# A minibinder against a Sel1 repeat protein

Our target was a Sel1 repeat family protein from Saccharophagus degradans, possibly a single domain of it: MYSIGLGYGFAGKHNLEKAYYILAAAEEVPAAYLALGNIYRESDMDQAIAWYVRFANTKSEGYGYGAYMLSGIYQKLEQPEKASYWLSVCIESSMGADCVK

We started from this 74-residue minibinder: QDFSSSSYSSSQLSRLKKLFDSEIERMASIAARLAAKGKMSESSIKRFAALLVFAGKLDEAAEEAEEEEEEEEN

The site was mostly helical, with a hydrophobic stretch running through target A19, I22, L23 and A26. Two binder helices covered it, while binder E25 paired with target K18, and binder D59 and E63 with target K13. Every structure and outcome here was computed, with no affinity measurement behind it.

## The faces of the two helices

We began with V53A, on the second helix, and it was predicted to be harmless. Valine and alanine both only grazed target Y20, so there seemed little to lose. The working design, our best so far and the base for each round, kept valine.

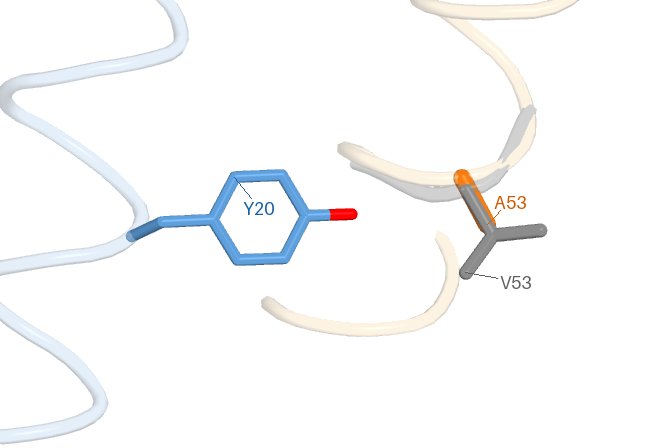
V53A beside target Y20, with the old side chain gray, the new one orange and target residues blue. Here and below, any dashes link polar atoms that lie close in one sampled model; the discussion ignores those that don't recur across predictions.

Round two, A32S on the first helix, ranked better and became the working design. Alanine had rested against target I22. Serine kept that contact, reached target Y40, and hydrogen-bonded to Y40, Q47 and W51. A hydroxyl plausibly suited this spot, where the hydrophobic surface met polar groups.

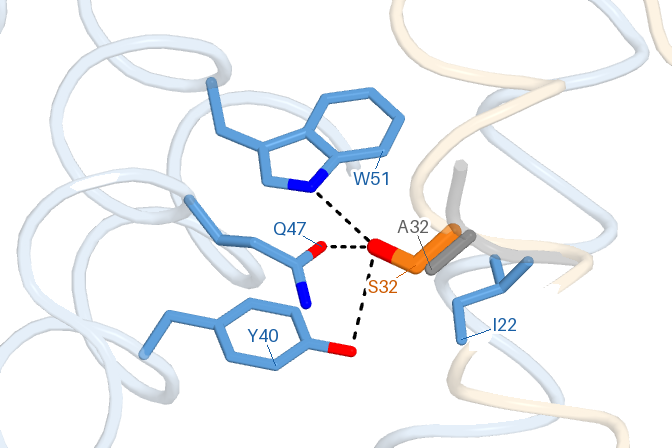
A32S with target I22, Y40, Q47 and W51.

Next came G56A, which was expected to hurt. Glycine, on the second helix, had brushed target Y8 and L16, and alanine brushed only Y8. Perhaps even a methyl group crowded the approach, though such faint contacts could not establish that.

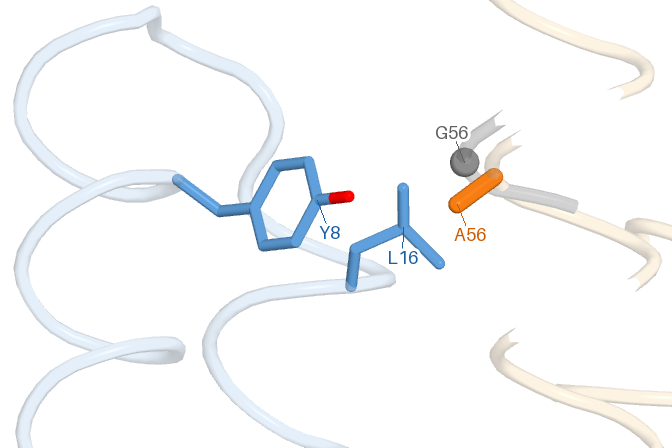
G56A near target Y8 and L16.

With A28S/A35V/I45R, computed binding went up, and all three edits were carried forward. Binder V35 added target A25 to alanine's contacts with A26 and W51, keeping the backbone hydrogen bond to target R54. Binder S28 lay loosely near target K18, A19, I22 and Y40, and binder R45 met target A26 as isoleucine had. Binder S32 lost its hydrogen bond to target W51. Fuller packing by valine was a plausible contributor, but no edit was tested alone.

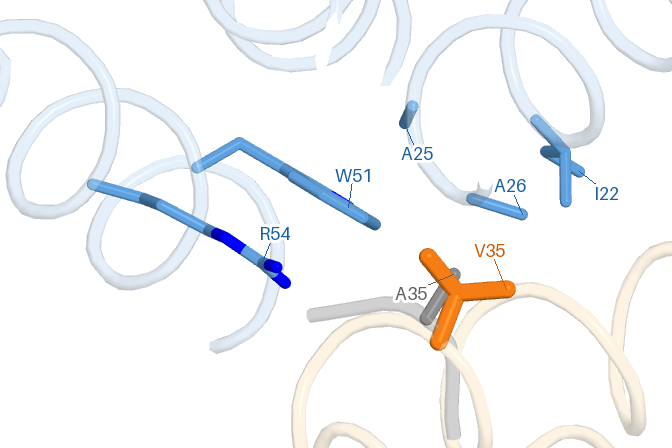
A35V with target I22, A25, A26, W51 and R54.

G56A returned on this new background and ranked worse. Once more the light touch on target L16 disappeared, leaving only Y8, and we kept glycine.

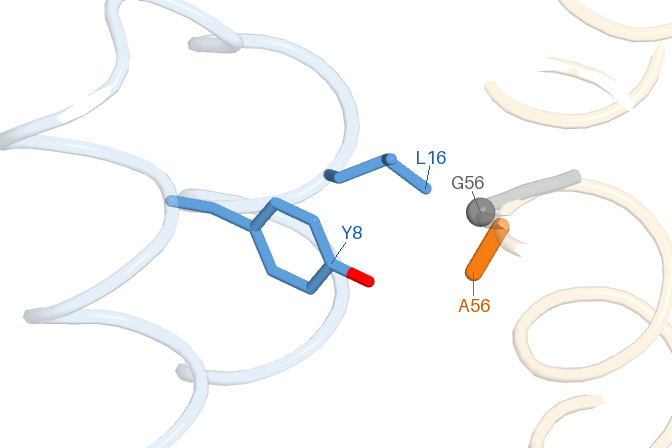
G56A in round five, near target Y8 and L16.

## Around the target's N15 to I22 stretch

In round six, F54Q was predicted to be very harmful, and the binder could not be placed reliably. Binder F54 had made no lasting contact with the target, so the interface offered no explanation. The ring may have supported the binder's own fold.

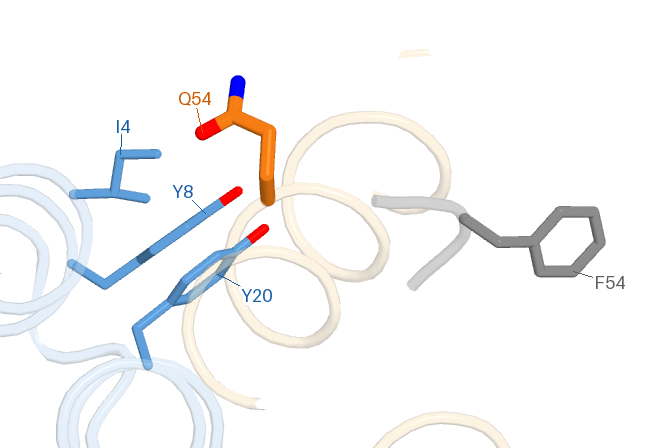
F54Q laid onto the earlier pose, with target I4, Y8 and Y20.

I24D/S28A/E63R also ranked far worse, again leaving the binding mode uncertain. Binder I24 had skimmed target N15, L16 and A19, a mostly nonpolar setting for a new carboxylate. Binder E63 had paired with target K13, which arginine would tend to repel. Either could have mattered, while alanine at 28 merely restored the starting residue.

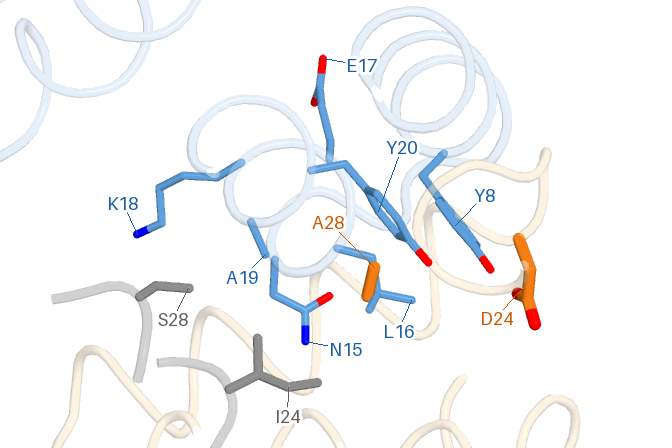
S28A and I24D laid onto the earlier pose, with target residues including N15, L16, K18 and A19.

S28M, on its own, was expected to reduce affinity sharply. Methionine pressed against target K18, A19 and I22, which serine had only approached. But binder S32 lost its packing with target I22 and Y40, and a salt bridge between binder R33 and target D44 broke. The longer side chain probably propped the helix away from the target.

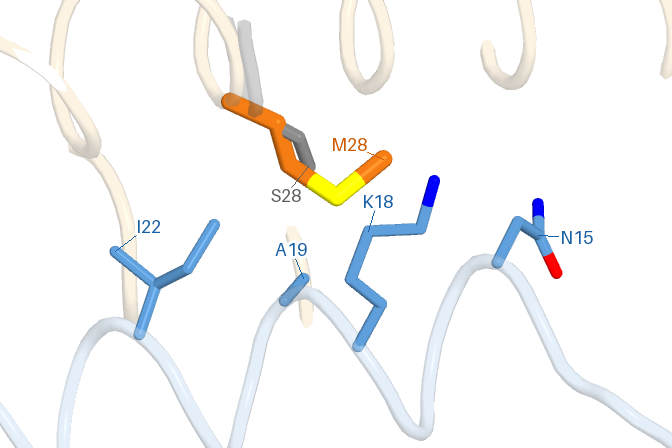
S28M against target N15, K18, A19 and I22.

Computed binding fell steeply with I24Y/A36K/G56F, and no trustworthy pose emerged. All three edits added bulk. Binder A36 had sat against target W51, and lysine there would bring positive charge near target R54. Phenylalanine went where even alanine had fared poorly. Crowding was a reasonable guess, though we could not assign it to one position.

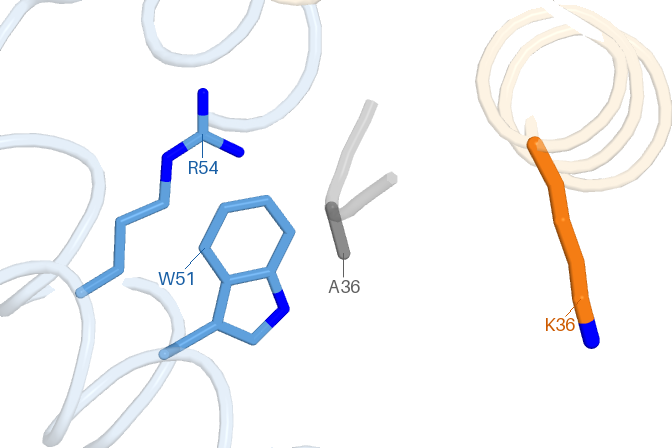
A36K laid onto the earlier pose, with target W51 and R54.

E25D/F48V/E63D was predicted to be harmful. Binder F48 had spanned target A19, I22 and L23, whereas valine reached only L23. The shortened D25 lost target K18 and just grazed N15, though binder D63 still paired with target K13. Binder I24 gained packing with target N15, and the bridge from binder R33 to target D44 went. Lost reach at 25, 48 or both may have been the cost.

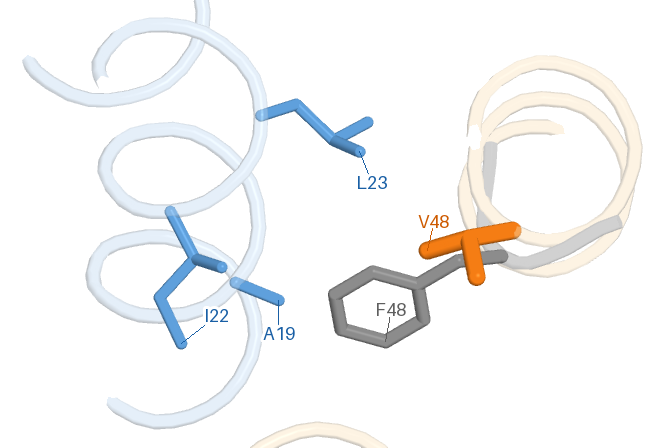
F48V with target A19, I22 and L23.

## The patch at target Y40, Q47 and W51

Round eleven, S32T, ranked about level with the working design. Threonine stayed against target I22 and Y40 but lacked serine's hydrogen bonds to Y40 and Q47. Binder R33 also let go of target D44, and binder F48 of target I22. Those hydrogen bonds, then, were unlikely to be the whole reason serine had beaten alanine.

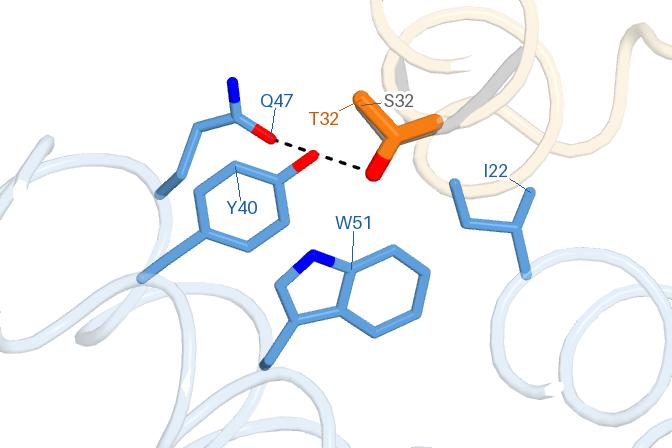
S32T with target I22, Y40, Q47 and W51.

S32Y likewise left computed binding about unchanged. Tyrosine lay against target I22, Y40, Q47 and W51, hydrogen-bonding to the last two. Binder V35 traded target W51 for I22, and binder R45 reached target L23 and E27, but the salt bridges from binder E25 and R33 were lost. Gains and losses apparently balanced, and serine stayed.

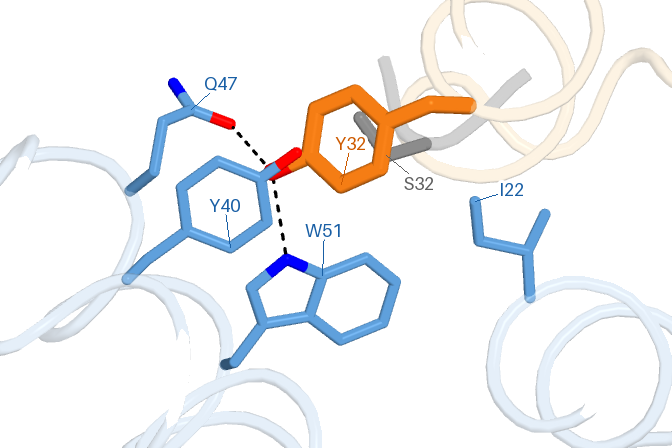
S32Y with target I22, Y40, Q47 and W51.

Then came S29E, which was expected to enhance affinity and joined the working design. Serine had made no persistent contact from this first-helix position. Glutamate formed a salt bridge with target K18, lay against Y40, and hydrogen-bonded to Y40 and Q47, while binder S32 regained its bond to target W51. These gains seemingly outweighed the like charge of nearby target D44.

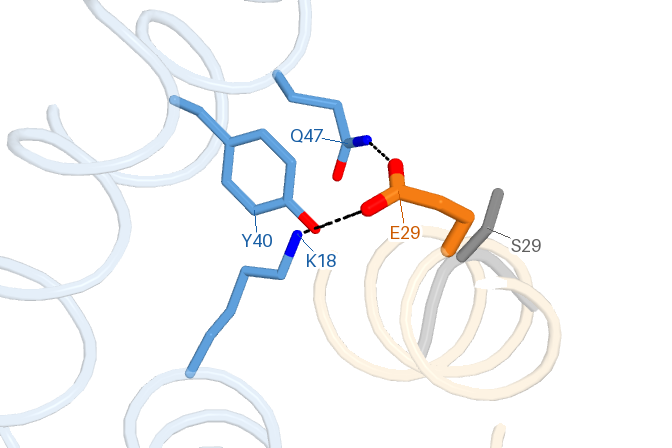
S29E with target K18, Y40 and Q47.

## The hydrophobic stretch and the periphery

L52V, on the second helix, was expected to help, and we carried it forward. Valine met the same target residues as leucine: A19, Y20 and L23. Elsewhere, binder I24 settled against target N15 and binder A49 against target L23. The shorter side chain may have let both helices sit closer.

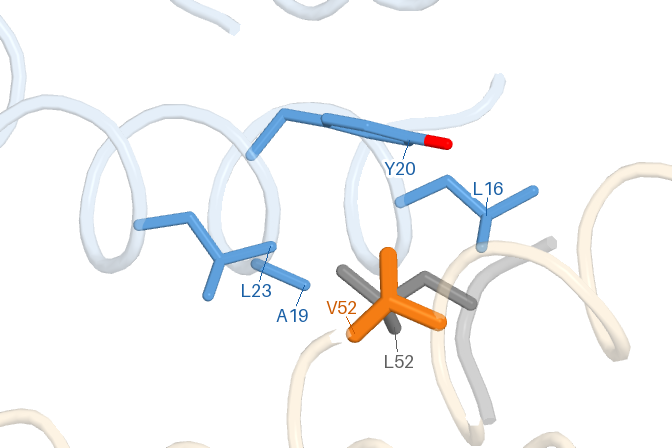
L52V with target L16, A19, Y20 and L23.

S9N made no appreciable difference to the ranking and was not kept. In this binder loop, neither serine nor asparagine held on to the target.

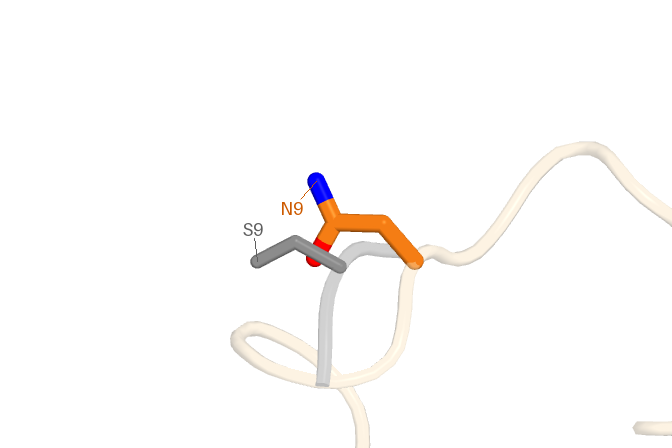
S9N, with no target residue close enough to be drawn.

For E29R/A49I/E63L, computed binding went far down. The binder took a different pose, in which none of the new side chains engaged the target steadily. Gone were binder E29's links to target K18, Y40 and Q47, binder A49's contact with target L23, and binder E63's bridge to target K13. Removing both lysine partners was a likely factor, although extra bulk at 49 could also have contributed.

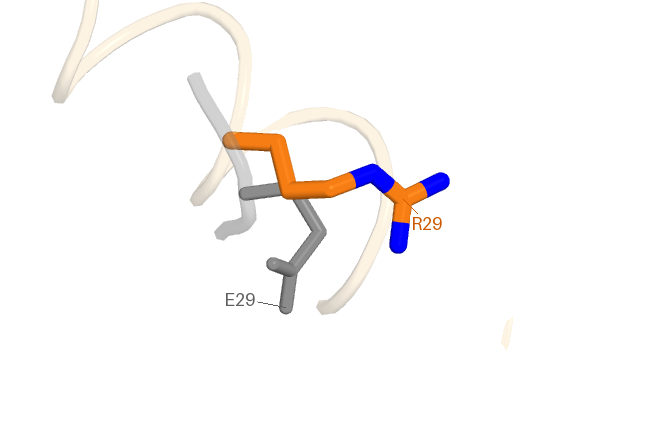
E29R with the old binder laid onto the new pose and no target residue close enough to be drawn.

## The whole interface

The best design overall came from round fourteen and carried A28S/S29E/A32S/A35V/I45R/L52V. It ranked far better than the start, with a confidently predicted interface: QDFSSSSYSSSQLSRLKKLFDSEIERMSEIASRLVAKGKMSESSRKRFAALVVFAGKLDEAAEEAEEEEEEEEN

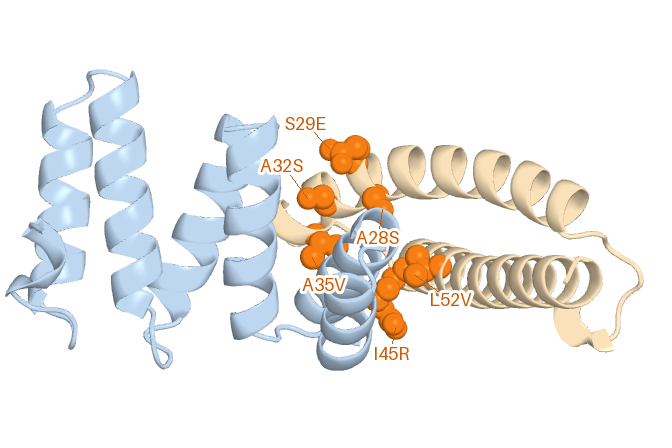
The final complex, with the target pale blue, the binder pale orange and side chains changed from the start as orange spheres.

So what did this target want? The predictions favored close-fitting nonpolar side chains over its hydrophobic surface: binder F48 and V52 around target A19 and L23, with binder V35 and A36 by target W51. They favored acids facing its lysines, with binder E25 and E29 at target K18, and binder D59 and E63 at target K13. Position 29 had the clearest support, since it was improved by a single edit. At binder 32, serine outranked alanine, and threonine and tyrosine did about as well as serine.

The predictions argued against bulk at binder 28, against replacing G56, and against making F54 polar, even though it lacked a steady target contact. Shrinking F48 and removing or reversing the acidic charges also looked unfavorable, with the caution that those changes were only tried in combinations.